Nanobody edits at the surface of a DUF3137 protein

The target is a DUF3137 domain-containing protein, or possibly one domain of it, from an unclassified Sphingobacteriales bacterium. All structures and binding effects described here come from computation rather than experiment.

Target sequence: MELLRQLFGPSKKEIWRLLSERIGGEFIDGGWFGKDQVVVCHKEWTIILDTYVVHTNNAHIRYTRMRAPYINKDGFRFTIFRRNFFSDIATFFGMEDIETGTDEEFDYDFVIKGNDDYKLWKFFSNERIRTIIKQLEQVKITVHKATSDAIISPYPKNVDELEFKVRGVIKDIEQLQLLFDLFAEMLDHLCHIGAAYEDDPALKNYYS

Starting nanobody: EVQLVESGGGLVQAGGSLRLSCVASGITIESLSLAWYRQPPGNERDWVATIVGDVADYADSVKGRFTVSRDNAKNTLYLQMNSLEPEDTATYYCWDFDIGIWGQGTLVTVSS

Residues are numbered sequentially along each chain, not by an antibody scheme. The site combines β-strands and loops, with hydrophobic target residues such as V54, Y63, F86 and F92 and basic ones such as R77, K113 and K140. The nanobody initially meets it through all three CDRs and parts of its framework. Each step edits the parent sequence, the best-scoring nanobody up to that point.

1. S31D/I99L, in CDR1 and CDR3, scores below the parent sequence. Binder S31 originally rests against target H144, and binder I99 against target V54. One edit adds a negative charge and the other moves a side-chain branch, but the variant has no reliably predicted pose, so neither effect can be traced.

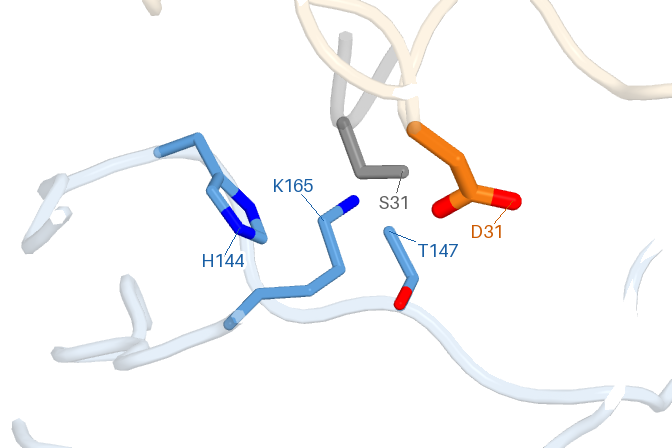
S31D laid onto the parent's pose near target H144, T147 and K165, with the old side chain gray, the new one orange and target residues blue. Only one of the repeated predictions is pictured each time, with dashes for its possible hydrogen bonds; the discussion ignores those that don't recur across predictions.

2. G53K, alone in CDR2, also scores below the parent. The glycine makes no lasting target contact, and the lysine variant cannot be placed with confidence. The loop may need glycine's flexibility, or lack room for a side chain here.

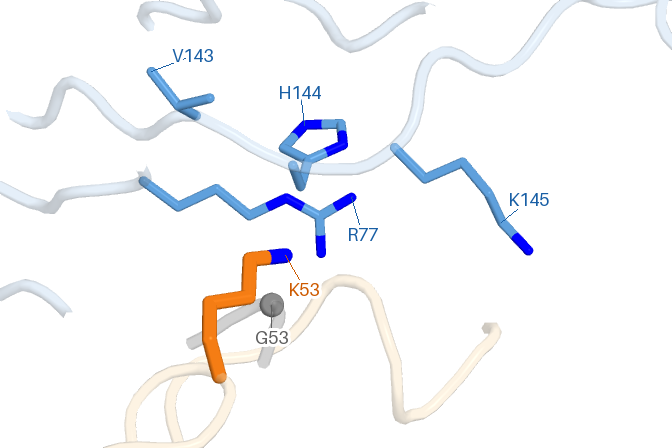
G53K with target R77, V143, H144 and K145.

3. With V55M/F97K, the nanobody scores below its parent. In the parent, V55 of CDR2 touches target G114, while F97 of CDR3 lies against target F86 and F92. No dependable pose emerges for the variant. Putting a charge against two aromatic rings is plausibly costly, although the methionine may contribute.

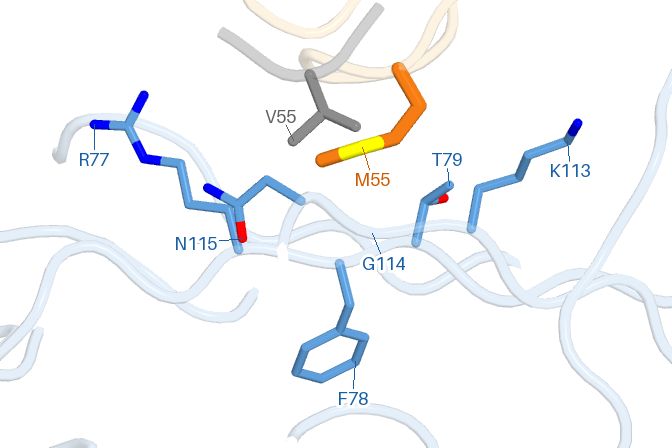
V55M with target F78, T79, K113 and G114.

4. The CDR2 pair V52I/V55I scores above the parent and is carried forward. Binder I52 keeps target T79 and adds target M95, while binder I55 extends from target G114 to F78 and K113. Binder D57 also meets target M95. Each isoleucine adds one carbon while keeping valine's β-branch, so the pair probably fills spare space with little disturbance to the loop.

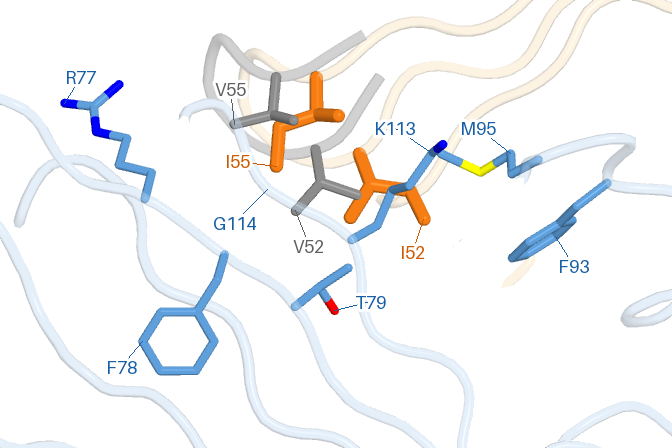
V52I/V55I with target F78, T79, M95, K113 and G114.

5. E30A/I99Y scores about level with the parent and is not kept. In CDR1, alanine swaps glutamate's glancing contact with target K145 and T147 for an equally faint one with H144. Binder Y99 retains target V54, reaches Y63, and both touches and hydrogen-bonds to Y52, but loses the backbone hydrogen bond to R167. The broader contact brings no net predicted gain.

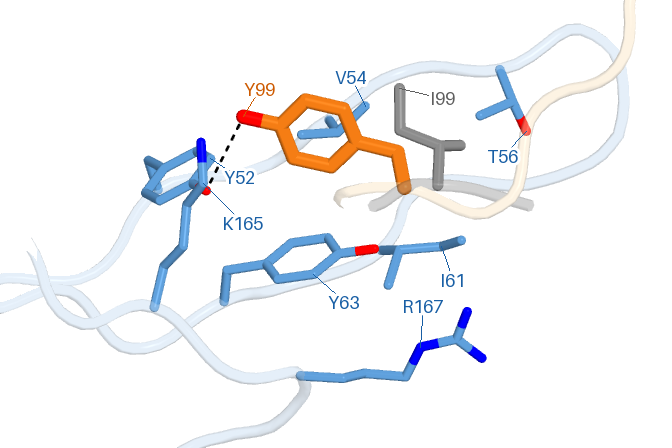
I99Y with target Y52, V54, Y63 and R167.

6. D54Q/I55M, both in CDR2, scores below the parent. Neutral glutamine replaces the salt bridge to target R77 with a hydrogen bond and packing. Binder M55 keeps all of the isoleucine's partners and adds target T79. The lost charge pairing is a likely cost, but methionine's greater flexibility could also matter.

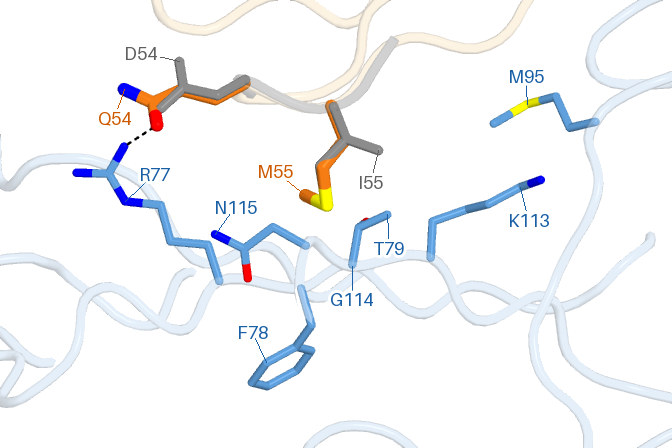
D54Q/I55M with target R77, F78, T79 and K113.

7. E30W/I99L scores above the parent and replaces it. Binder W30 settles against target T147, which the glutamate only brushed. Binder L99 keeps target V54 but not the backbone hydrogen bond to R167. Elsewhere, binder S33 reaches target F86 and binder D54 hydrogen-bonds to the backbone of target K145, while a few other contacts lapse. I99L also appears in step 1 with the opposite outcome, which hints at a role for tryptophan without isolating it.

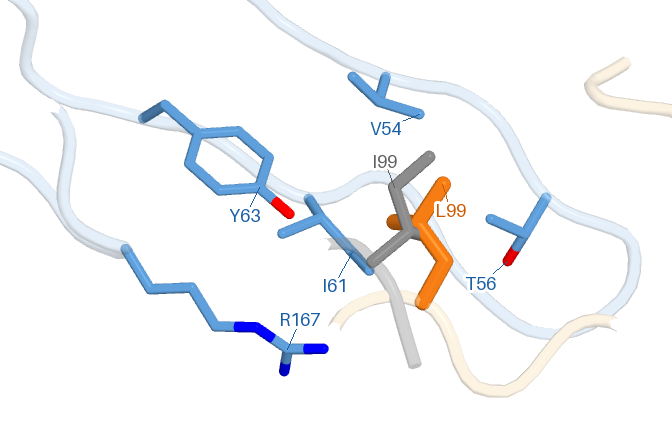
I99L with target V54, T56, Y63 and R167.

8. The combination W30L/I101S scores below its parent. Leucine still touches target T147, whereas serine at binder position 101, in CDR3, gives up the isoleucine's contact with target T56. Binder D98 trades a hydrogen bond to target Y63 for a salt bridge to K140. Both edits shrink a hydrophobic side chain, and either could explain the decline.

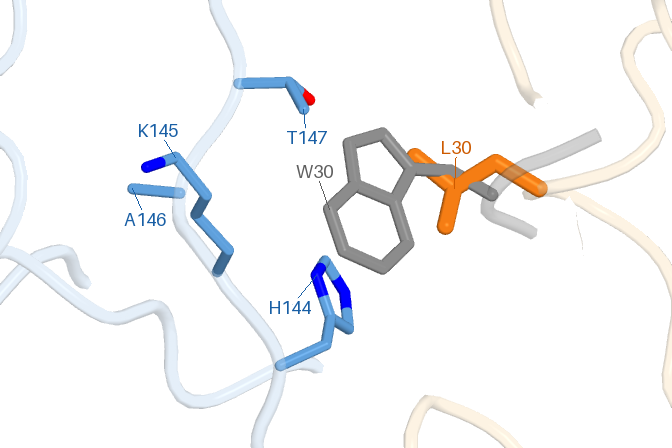
W30L with target H144, K145, A146 and T147.

9. D54S/D98K scores far below the parent, and its pose is uncertain. In the parent, binder D54 forms a salt bridge with target R77 and contacts H144 and K145. Binder D98, in CDR3, hydrogen-bonds to target Y63 and, through its backbone, to R167. Removing one acid and reversing the other's charge probably suits this basic surface poorly, especially with target K140 and K165 nearby.

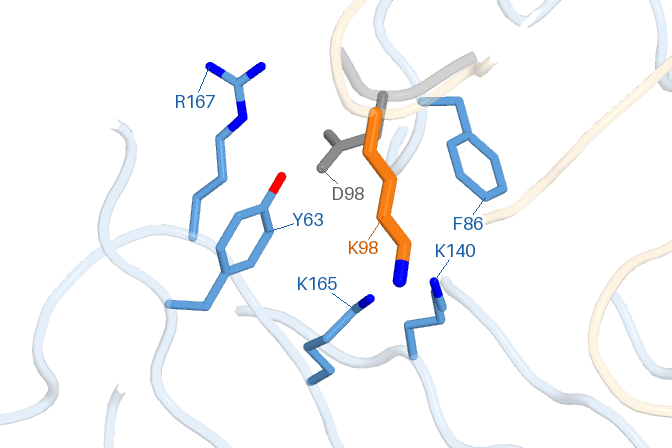
D98K laid onto the parent's pose, with target Y63, K140, K165 and R167.

10. Two CDR1 edits, W30S/S31F, together score below the parent. Binder S30 loses target T147. Binder F31 keeps the backbone hydrogen bond to target K165 and adds packing against Y52, but binder S33 and I101 lose target F86 and T56, respectively. The new aromatic contact seems insufficient to offset these losses.

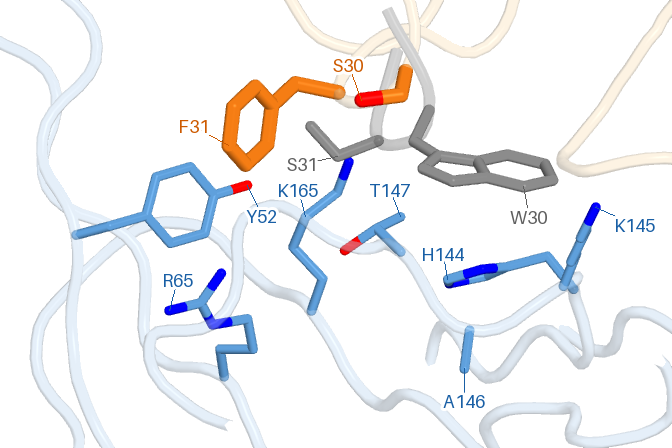
W30S/S31F with target Y52, T147 and K165.

11. F97M scores above the parent and is retained, a gain attributable to a single edit. Methionine keeps target F86 and F92 but releases T91. Binder L32 now meets target T142 and H144, and binder W95 meets target I89, while hydrogen bonds to target K145 and K165 disappear. A flexible, still hydrophobic side chain may fit the aromatic patch more easily and let neighboring loops settle.

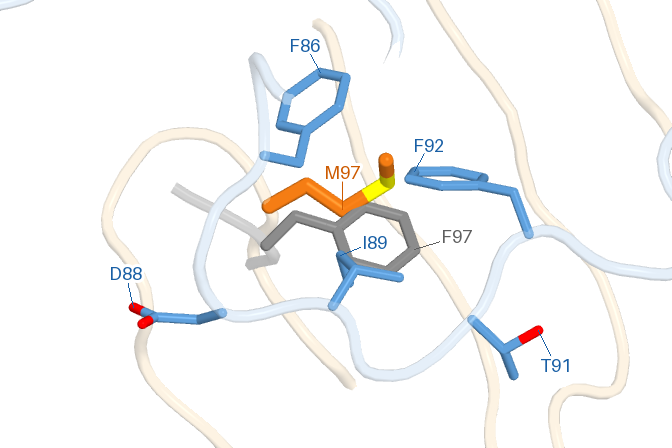
F97M with target F86, I89, T91 and F92.

12. For S31D/S33D, in CDR1, the score is essentially unchanged, and the parent stays. Binder D33 keeps target F86 and turns the hydrogen bond to K140 into a salt bridge. Binder D31 gains a backbone hydrogen bond to target K165 but lies near the acidic E163, and binder L32 loses target T142 and H144. Attraction, repulsion and altered packing may roughly cancel.

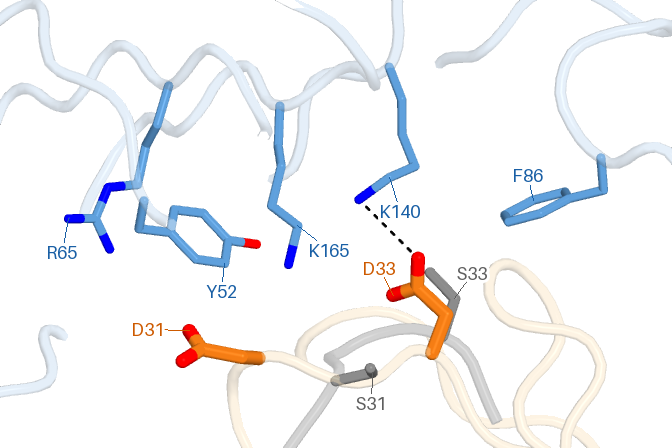
S31D/S33D with target R65, F86, K140 and K165.

13. W30S/S31D scores below the parent. Neither original residue holds a steady target contact in this parent, binder S30 makes none, and binder D31 only grazes target K165. Binder L32 again loses target T142 and H144, and binder I55 loses target T79. The cost may therefore be indirect, arising from the shape of CDR1.

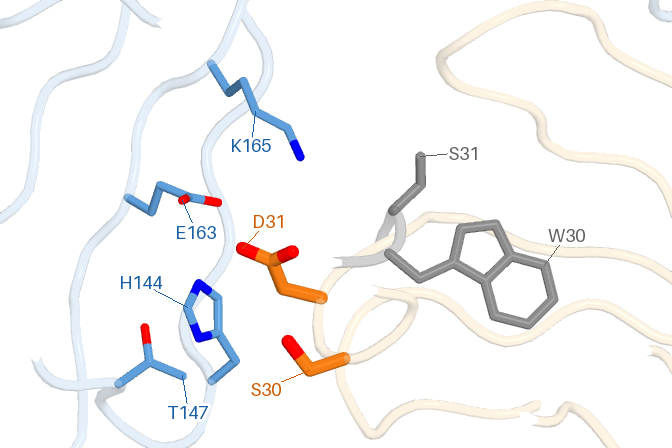
W30S/S31D with target H144, T147, E163 and K165, the parent laid onto the variant's pose.

14. The variant I29V/G53D scores far below its parent. Binder V29, in CDR1, just reaches target T147, where isoleucine had no steady partner. Binder D53 forms a salt bridge with target R77 and presses on H144, which glycine only skimmed. Binder I27 and I55 lose target V54 and T79, but the contacts hardly explain so large a drop. Since lysine also fares poorly at position 53, the loop may need glycine itself.

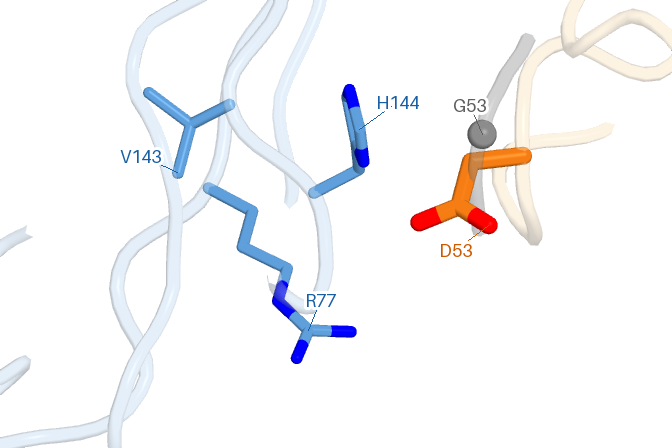
G53D with target R77, V143 and H144.

15. Three CDR3 edits, W95M/L99V/G100N, score above the parent and are carried forward together. The new methionine loses the tryptophan's contact with target I89. Binder V99 keeps target V54 but gives up T56, Y63 and the backbone hydrogen bond to R167. Binder N100, like the glycine, only brushes target R167, and binder I29 gains target Y52. The mostly lost contacts do not explain the improvement, and no edit can be credited alone.

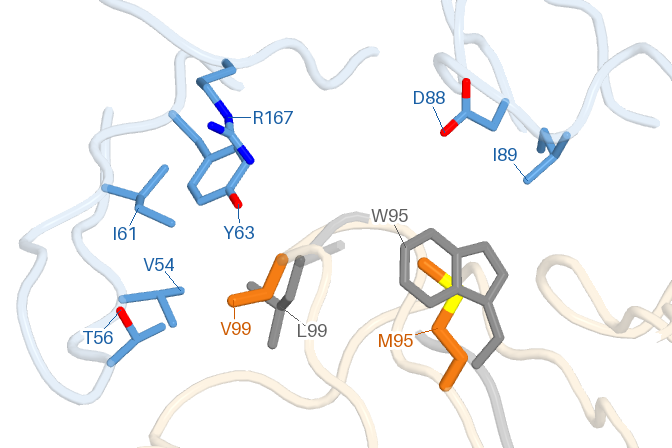
W95M/L99V with target V54, Y63, I89 and R167.

16. On its own, I101R scores far below the parent. Isoleucine touches target T56 only lightly, and arginine finds no steady partner. In CDR1, binder I29 loses target Y52, and binder L32 loses target T142 and H144. Taken with the serine variant in step 8, this suggests that a hydrophobic residue here helps hold the binding loops in position.

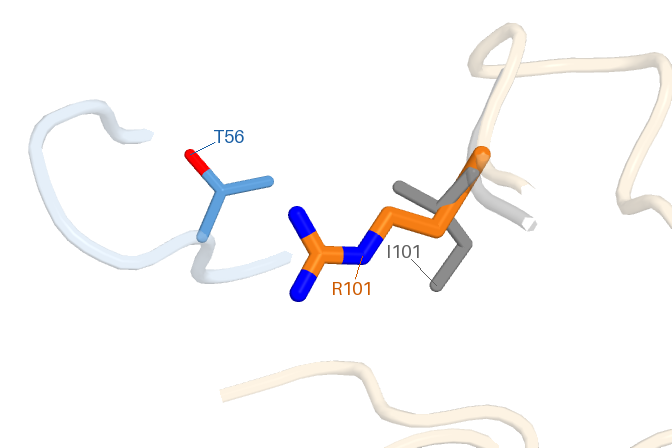
I101R with target T56.

17. S33I/T50M/V99W, spanning all three CDRs, scores far below the parent and yields no trustworthy pose. Isoleucine cannot make the side-chain hydrogen bond that serine can offer target K140. Methionine enlarges a residue with no steady target contact, and tryptophan brings much more bulk to target V54. Any of these could be responsible, and the tolerated tyrosine of step 5 cautions against blaming size at position 99 alone.

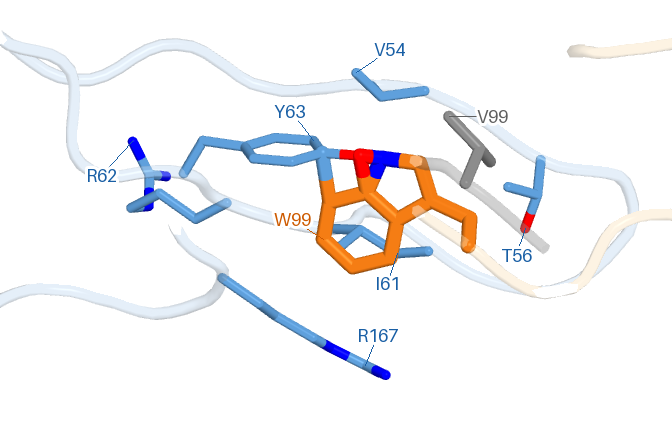
V99W with target V54, T56, I61, Y63 and R167.

The best design is the one from step 15, which differs from the start by E30W/V52I/V55I/W95M/F97M/I99V/G100N. It scores far above the starting nanobody, and its interface is predicted with confidence.

Final nanobody: EVQLVESGGGLVQAGGSLRLSCVASGITIWSLSLAWYRQPPGNERDWVATIIGDIADYADSVKGRFTVSRDNAKNTLYLQMNSLEPEDTATYYCMDMDVNIWGQGTLVTVSS

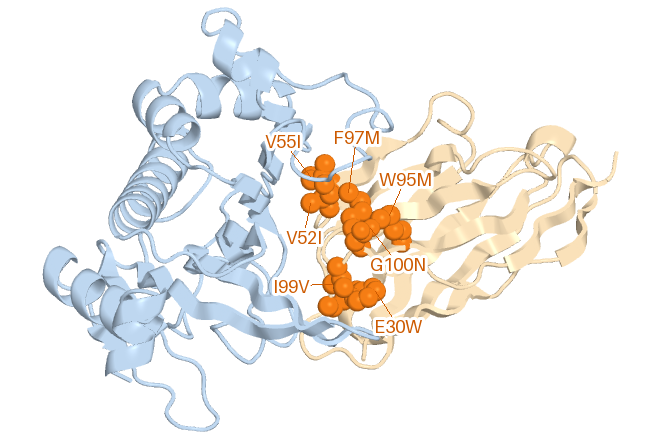
The final complex, with the target pale blue, the binder pale orange and the side chains that differ from the start as orange spheres.

The predictions favor a binder that meets this target's basic residues with acids. In the final model, binder D54 pairs with target R77, binder D57 with target K113, and binder D98 with target K140 and K165. Binder position 33 suits a small polar partner for target K140, either serine or, in one combination, aspartate.

Around these charges, the predictions favor medium-sized hydrophobic side chains. Binder I52 covers target T79 and F81, binder I55 fits against target R77, F78, K113 and G114, and binder M97 lies on target F86 and I89. Position 99 meets target V54 with valine, though it accepts larger residues in some combinations. Binder I29 and L32 add packing on target Y52 and on T142 and H144, while binder V2 forms a backbone hydrogen bond with target H55.

Binder G53, I101 and, less certainly, W30 appear worth keeping despite little direct contact. The predictions disfavor giving position 53 a charged side chain, removing the acids at 54 and 98, and placing positive charge at 97 or 101, although several of these edits appear only in combination. An added contact, even a salt bridge, does not by itself improve predicted binding.